Interviewer: One acidic residue stands out on this target: an aspartate on a helix, with four side chains of the binder, a nanobody, gathered around it. The target is the pentatricopeptide-repeat region of a PRORP domain-containing protein from the fabids, a plant group. Here are the two starting chains.

Target sequence: MVEASEMVSQFNRFKETGIKLDEACYNIVMNALCKLGEMDGAVALLIEMKGRRTIPDIVSYTTLIHGYCLEGKLNDALSLFHEMKMNGRKPDVVTYNVLVGGFSRNGVVQYNHLRLMYRG
Starting binder sequence: QVQLQESGGGLVQAGGSLRLSCAASGQTSAIRLVGWFRQAPGKEREFVALINLDSGKIYYADSVQGRFTISRDNAETTVYLQMNSLKPEDTAVYYCAAVTMSGSGGSPFTDYWGQGTQVTVSS

Modelled complex:
């Protein structure tokens, strides 16, 4: 099994060679950065995707939402959730389950969670 | 609303140096991250450097590590990219980007971009 730090290193080397990287590659590395606690780096990849023809998808946003939830940064997760919706990416059951899990771990009742998710 | 203006680009010989500036205006207190991206002719835009304005953490692309330095002024409205040991491969339009993001207030995630500044490194 490849460690998260090695995945990031290999990804950076591939970018330097000019190899075109698809959404799946970006999403894997964003997840690796989240596991390393490097959320800012993961966001940088989301921003890079938006500036390339590699458009962030549901997995891209859900990966970052999950990473912020695991760090207890629920407001940051909600910011990305709203961005996801504003860019026409409909949240799916995985996205909602990730948010529900984040709110549950941080003591937010399910009613309040539903209000926050559907408010936007 | 945030507006970004890059400056400091130009023509330089290989091995030379340039310093890019990104001046932010508007609702700048909401900015969490500022970064530099570049787009070379015929290539896609790519990440160069990023600074978190809250924590001070800095990230660099491997291709510029050790040659480029990102920094900010004390007034918090300008971010710099010091580019040393420039190579022809660094030739690109350099874009400043800023990310607004909630710390505690629920602000939407939004990325803002400047118009770009041309850097040309002659061999």
């Amino acid at each position: 099994m490849v460690e998260a730090s090695e995945m990031v290193s290999q990804f950076n080397r591939f970018k330097e060679t000019g190899i075109k990287l698809d959404e799946a590659c970006y999403n894997i590395v964003m997840n690796a950065l989240c596991k390393l606690g490097e959320m800012d780096g993961a966001v940088a990849l989301l921003i890079e995707m938006k500036g390339r023809r590699t458009i962030p998808d549901i997995v891209s946003y859900t990966t970052l939402i999950h990473g912020y939830c695991l760090e207890g940064k629920l407001n940051d997760a909600l910011s990305l959730f709203h961005e996801m919706k504003m860019n026409g990416r409909k949240p799916d059951v995985v996205t909602y389950n990730v948010l529900v899990g984040g709110f549950s771990r941080n003591g937010v009742v399910q009613y309040n969670h539903l209000r926050l998710m559907y408010r936007g | 609303q945030v507006q970004l203006q890059e400056s400091g680009g130009g023509l330089v010989q290989a091995g030379g140096s340039l310093r890019l500036s990104c001046a932010a205006s508007g609702q700048t207190s909401a900015i969490r991250l500022v970064g530099w991206f570049r787009q070379a002719p015929g290539k896609e835009r790519e990440f160069v450097a990023l600074i978190n304005l809250d924590s001070g953490k800095i990230y660099y692309a491997d291709s510029v590590q050790g040659r480029f330095t990102i920094s900010r002024d004390n007034a918090e409205t300008t971010v710099y990219l010091q580019m040393n040991s420039l190579k022809p491969e660094d030739t690109a339009v350099y874009y400043c980007a800023a990310v607004t993001m909630s710390g505690s207030g629920g602000s939407p995630f939004t990325d803002y971009w400047g118009q770009g500044t041309q850097v040309t490194v002659s061999s």

Designer: That aspartate is the target's D40, counting each chain from its first residue. The binder's L33, L50 and Y59 pack against it, and N52 hydrogen-bonds to it. Nearby, binder R32 forms a salt bridge with target D76, while the long CDR3 loop lies along S79, L80 and E83. Structures and outcomes alike are computed: each effect is a model's judgement of the interface, and no experiment has tested any of them.

Interviewer: The first trial is G106R+F109M, both in CDR3. G106 has no steady contact; F109 packs against target V43, L46, S79, L80 and E83. Is this binder improved by the pair?

Designer: It appears so; the predicted binding is better, and both changes carry forward into the template. R106 now reaches L116. M109 keeps L80 and E83 and gains a backbone hydrogen bond with S79, while G105's backbone bonds to H82. Perhaps methionine, greasy but slimmer than phenylalanine, suits this spot, though the trial can't separate the two changes.

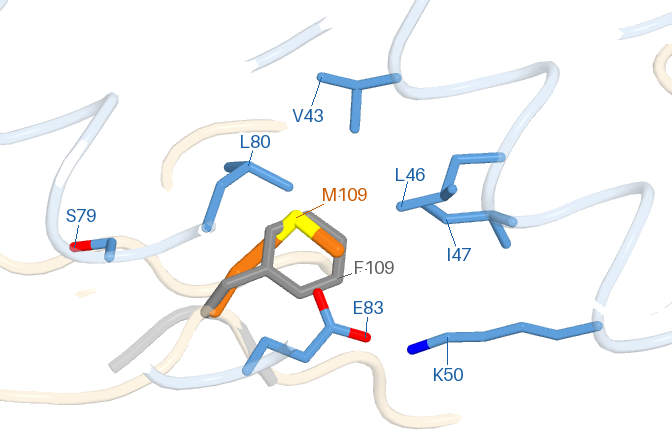
F109M, with the old side chain in gray, the new one in orange and target residues including S79, L80 and E83 in blue. Here and below, any dashes link polar atoms that lie close in one sampled model; only those that persist from model to model count as bonds in the text.

Interviewer: Next, G105P+D111V, also in CDR3. G105 has that backbone bond to H82. D111 has a salt bridge with K50 but sits near E83, a like charge. Give a verdict: tighter, looser, or same binding?

Designer: About the same, by prediction, so the template stays. P105 loses the H82 bond but packs on L78 and L116. V111 gives up the salt bridge and rests on I47 and K50. Greasy contact may be making up for the lost polar ones.

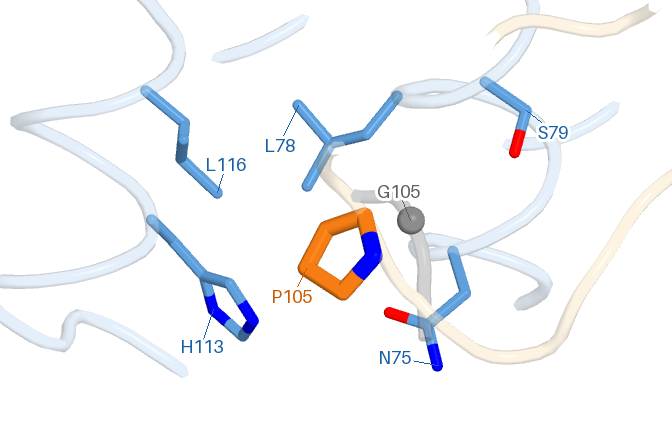
G105P beside target residues L78, H113 and L116.

Interviewer: Now N52S+S102F. N52, in CDR2, bonds to D40 and packs on it; S102, in CDR3, has no steady contact. Relative to the template, is this variant a tighter or a looser binder?

Designer: Looser, the model predicts, and it is set aside. S52 keeps the hydrogen bond to D40 but loses the packing, and F102 only grazes N75 and S79. Serine is shorter than asparagine, which may explain part of the loss; the phenylalanine's share is unknown.

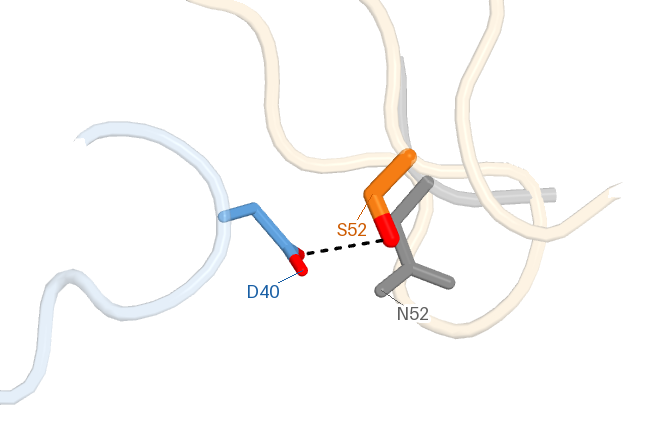
N52S facing target D40.

Interviewer: The next trial is L50Q+S102Y. L50, in CDR2, packs on D40, and S102 still has no steady contact. Does the variant enhance binding to the target?

Designer: No, predicted binding is far worse, and the template stands. The model can't settle on a bound arrangement, so there are no new contacts to read. Glutamine swaps a greasy side chain for a polar one, a plausible cause, but the tyrosine changes at the same time.

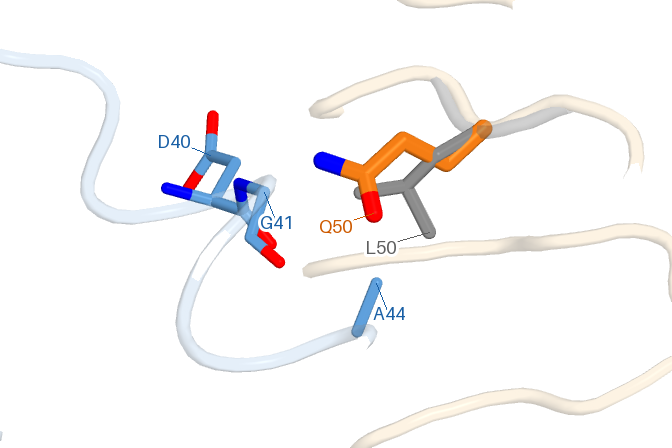
L50Q laid onto the earlier design's pose, near target D40, G41 and A44.

Interviewer: Then K57Q+M109K. K57, in CDR2, just brushes G37. M109 has its backbone bond with S79 and packs on L80 and E83. Is this binder improved?

Designer: It appears not; predicted binding worsens, and neither change is kept. Q57 has no steady contact. K109 holds the old contacts and adds a salt bridge with E83, but its positive charge also sits near K50. That repulsion may offset the new bridge, though K57Q could contribute too.

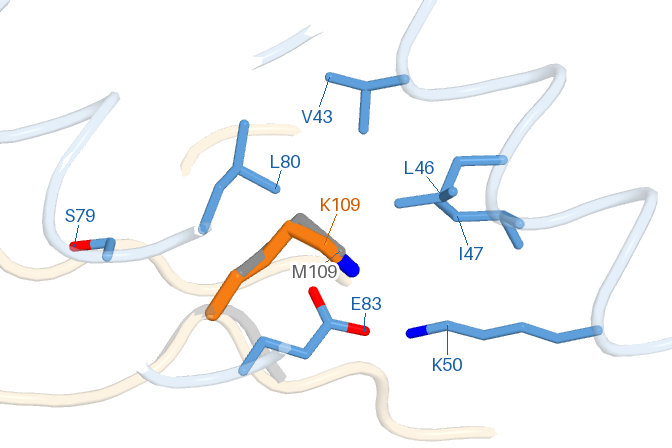
M109K among target residues including K50, L80 and E83.

Interviewer: Next comes G105A+D111G. G105 bonds to H82 through its backbone; D111 has the K50 salt bridge, with E83 close by. Tighter, looser, or same?

Designer: Looser, and by a large predicted margin; the template is unchanged. A105 keeps the H82 bond and adds L78 and L116. G111 merely skims I47, and D62 loses its hydrogen bond to N12. Valine at 111 also gave up the salt bridge without a predicted penalty, so having almost no side chain there may matter more. Alanine's part stays open.

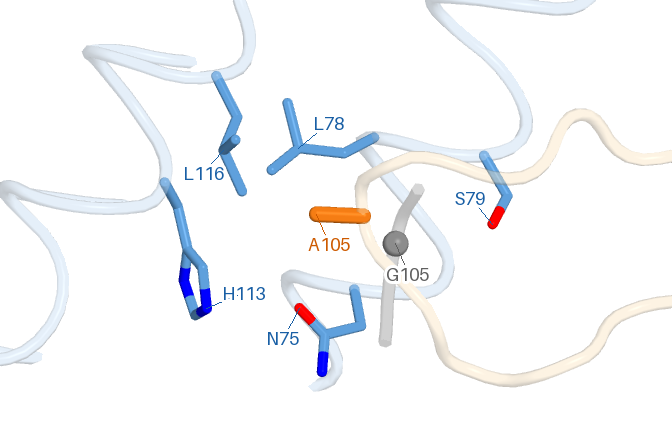
G105A beside target residues L78, H113 and L116.

Interviewer: Now V99P+S107I, both in CDR3. V99 packs on I47, and S107's backbone bonds to S79. Relative to the template, tighter or looser?

Designer: Looser again, with a large predicted drop, so both changes are dropped. Yet P99 still packs on I47 and I107 keeps the backbone bond. D62 does come near E16, a like charge, but the contacts don't really explain a fall of this size.

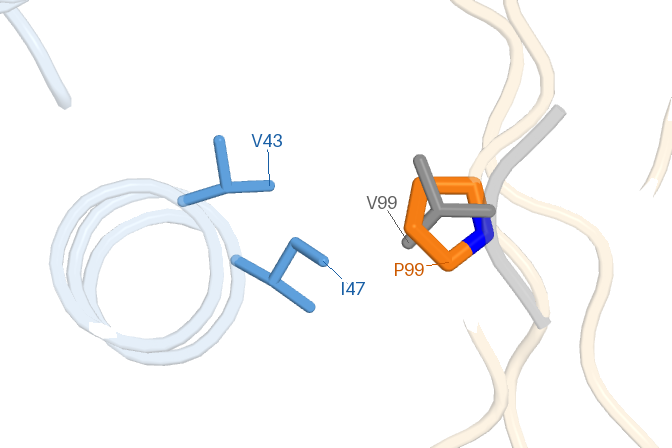
V99P against target V43 and I47.

Interviewer: The following trial is L50Q+G105T. L50 packs on D40; G105 has the backbone bond to H82. Does the variant enhance binding?

Designer: No, it reduces predicted binding severely, and the template holds. The binder settles in a different pose, where Q50 hydrogen-bonds to the backbone of K20 and T105 packs on A32 and K35. Losing a greasy side chain at 50 may weaken the original footing, but threonine arrives in the same trial.

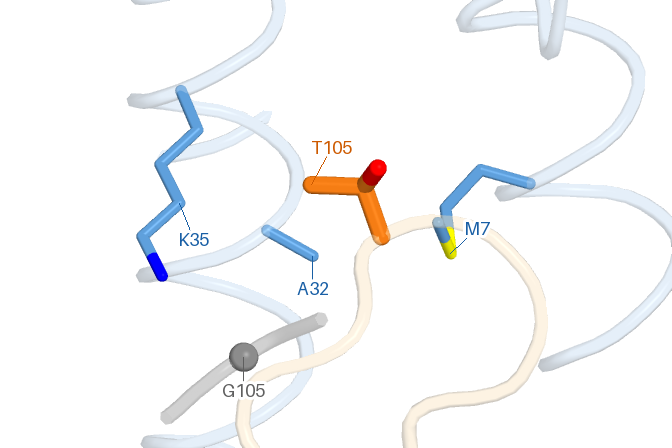
G105T in the new pose, near target M7, A32 and K35, with the old binder laid over it.

Interviewer: Next is R106S+S107A. R106 packs on L116; S107 bonds to S79 through its backbone. Is this binder improved?

Designer: It appears not; nothing much changes in the prediction, and the template remains. S106 still touches L116, and A107 keeps the backbone bond. With both contacts surviving, a flat result makes sense.

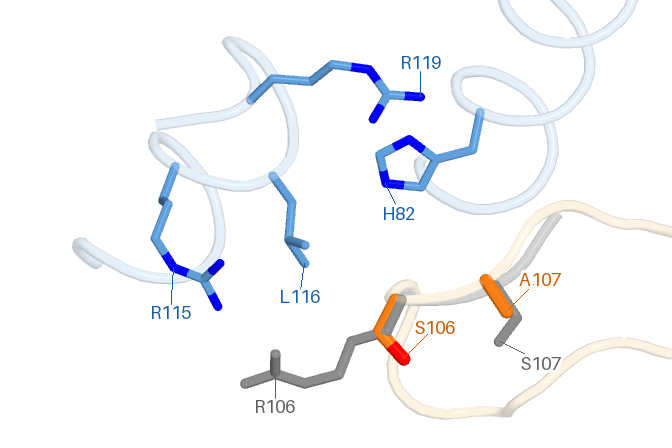
R106S and S107A near target H82, R115, L116 and R119.

Interviewer: Then M101F+D111V. M101, in CDR3, packs on Y68 and D76. D111 bridges to K50 with E83 nearby. Give a verdict: tighter, looser, or same?

Designer: Tighter, by prediction, and both changes join the template. F101 keeps Y68 and D76, and V111 packs on I47. S102's backbone now bonds to S79, which M109 also packs against. An aromatic ring beside Y68 and a greasy side chain on I47 are both sensible matches, but the gain belongs to the pair.

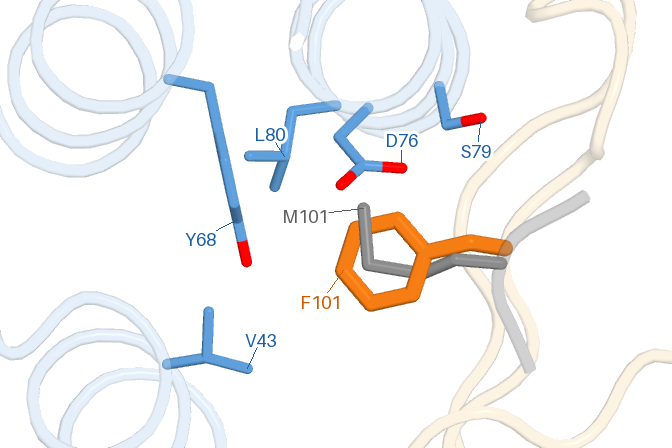
M101F near target Y68, D76 and S79.

Interviewer: With phenylalanine now at 101, the next trial is F101W+G105A. F101 packs on Y68 and D76; G105 keeps its backbone bond to H82. Tighter or looser than the template?

Designer: Looser, with a large predicted loss; neither change is kept. W101 packs on D76 and S79 but leaves Y68, while A105 holds the H82 bond and touches L78. S102 and M109 both lose their contacts with S79. Tryptophan may simply be too bulky here, though alanine can't be cleared.

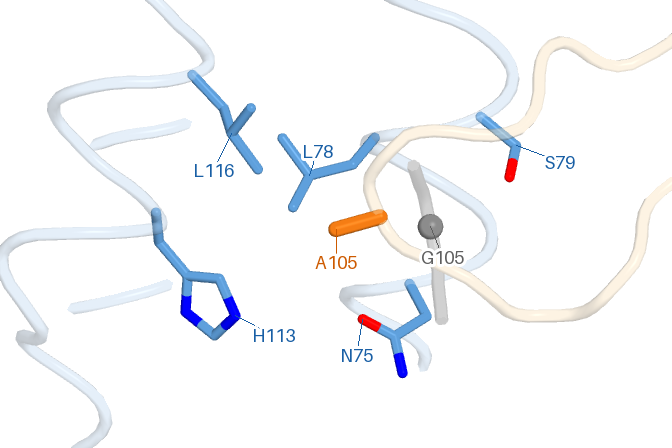
G105A beside target residues L78, S79 and L116.

Interviewer: Now N52K+K57Y in CDR2. N52 bonds to D40 and packs on it; K57 now has a salt bridge with E38. Does the variant enhance binding?

Designer: No, predicted binding falls sharply, and the template stays. K52 gains a salt bridge with D40 but sits near K73, another positive charge. Y57 packs on D40 and gives up the E38 bridge. L33 also loses D40 and V43. Charge is a likely culprit at both positions, but the trial doesn't divide the blame.

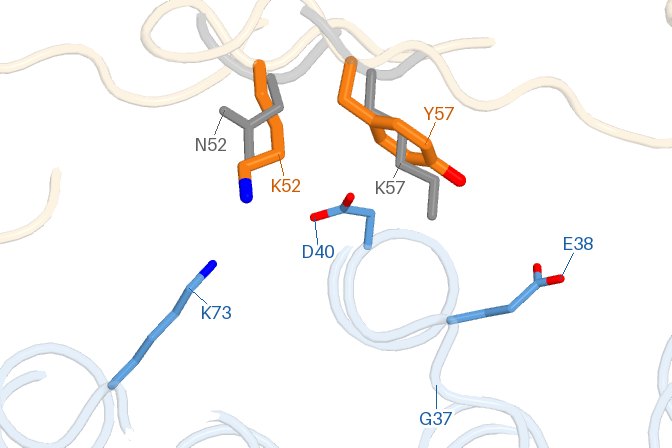
N52K and K57Y near target G37, E38, D40 and K73.

Interviewer: Next, R32L+P108L. R32, in CDR1, has the salt bridge with D76; P108, in CDR3, packs on H82, E83 and M86. Is this binder improved?

Designer: It appears not; predicted binding is far worse, and the template is untouched. The model finds no trustworthy pose, so no new contacts can be described. Leucine can't pair with D76's negative charge, which may be part of it, but P108L is not isolated.

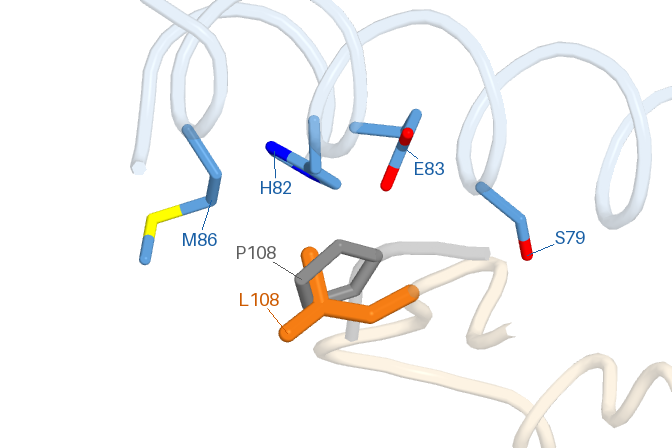
P108L near target S79, H82, E83 and M86.

Interviewer: Then G103P+S107I in CDR3. G103's backbone bonds to N75, and S107's to S79. Tighter, looser, or same?

Designer: About the same in the prediction, so the template stays as it is. Both backbone bonds persist, which fits the flat result, even with R106 now close to R115, a like charge.

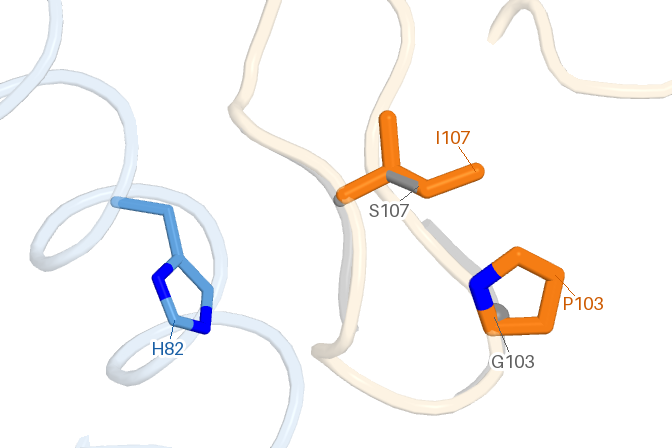
G103P and S107I near target H82.

Interviewer: And S102N+S107G? Both residues bond to S79 through their backbones. Relative to the template, tighter or looser?

Designer: Neither; predicted affinity roughly matches the template's, which isn't replaced. N102 and G107 keep those bonds. F101 gains L80 while M109 loses E83, a trade that may roughly balance.

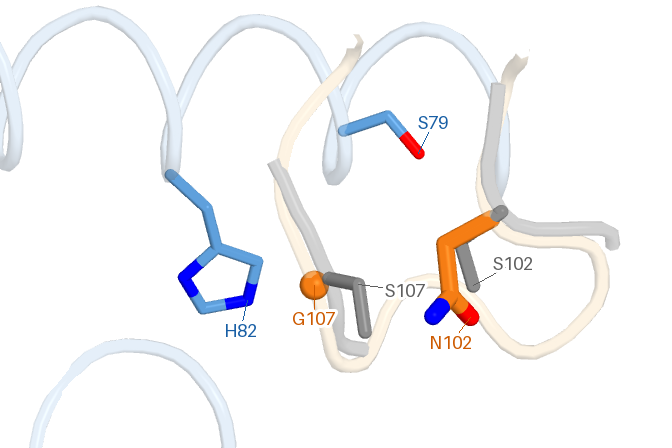
S102N and S107G near target S79 and H82.

Interviewer: So which design is the best overall?

Designer: The template with G106R, F109M, M101F and D111V, predicted to bind far more tightly than the starting design.

Final binder sequence: QVQLQESGGGLVQAGGSLRLSCAASGQTSAIRLVGWFRQAPGKEREFVALINLDSGKIYYADSVQGRFTISRDNAETTVYLQMNSLKPEDTAVYYCAAVTFSGSGRSPMTVYWGQGTQVTVSS

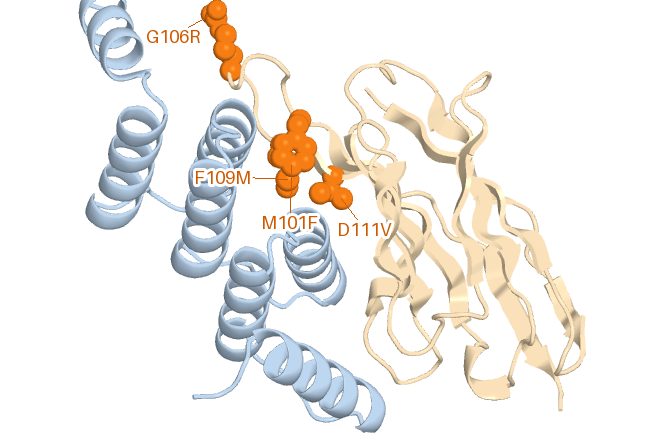
The whole final complex, target in pale blue and binder in pale orange, with the side chains that differ from the start as orange spheres.

Interviewer: What does this target want from a binder?

Designer: Around D40, the predictions favor a greasy side chain at 50 and asparagine at 52. Glutamine at 50 falls far behind twice, and serine or lysine at 52 also loses, though always with a partner change. At 57, lysine suits E38's negative charge; glutamine and tyrosine both appear in losing pairs. At 32, arginine answers D76, although its removal is tested only alongside P108L.

Interviewer: And along CDR3?

Designer: Phenylalanine at 101 is favored beside Y68 and D76, with tryptophan doubtful. At 109, uncharged methionine looks better than lysine. At 111, valine on I47 does well and glycine poorly, so a salt bridge to K50 seems dispensable. Valine at 99 is worth keeping: proline there falls badly, and its partner, S107I, is harmless in another pairing.

Interviewer: Where is there freedom?

Designer: Position 107 accepts alanine, glycine or isoleucine in flat trials, probably because its backbone makes the contact. Proline at 103 and asparagine at 102 also pass; aromatics at 102 appear only in losing pairs. Arginine at 106 may matter little, since serine does about as well. At 105, glycine is the safe choice: proline is neutral, while alanine and threonine appear only in large losses, never alone. Above all, avoid polar swaps at 50 and stray positive charge near K50 or K73.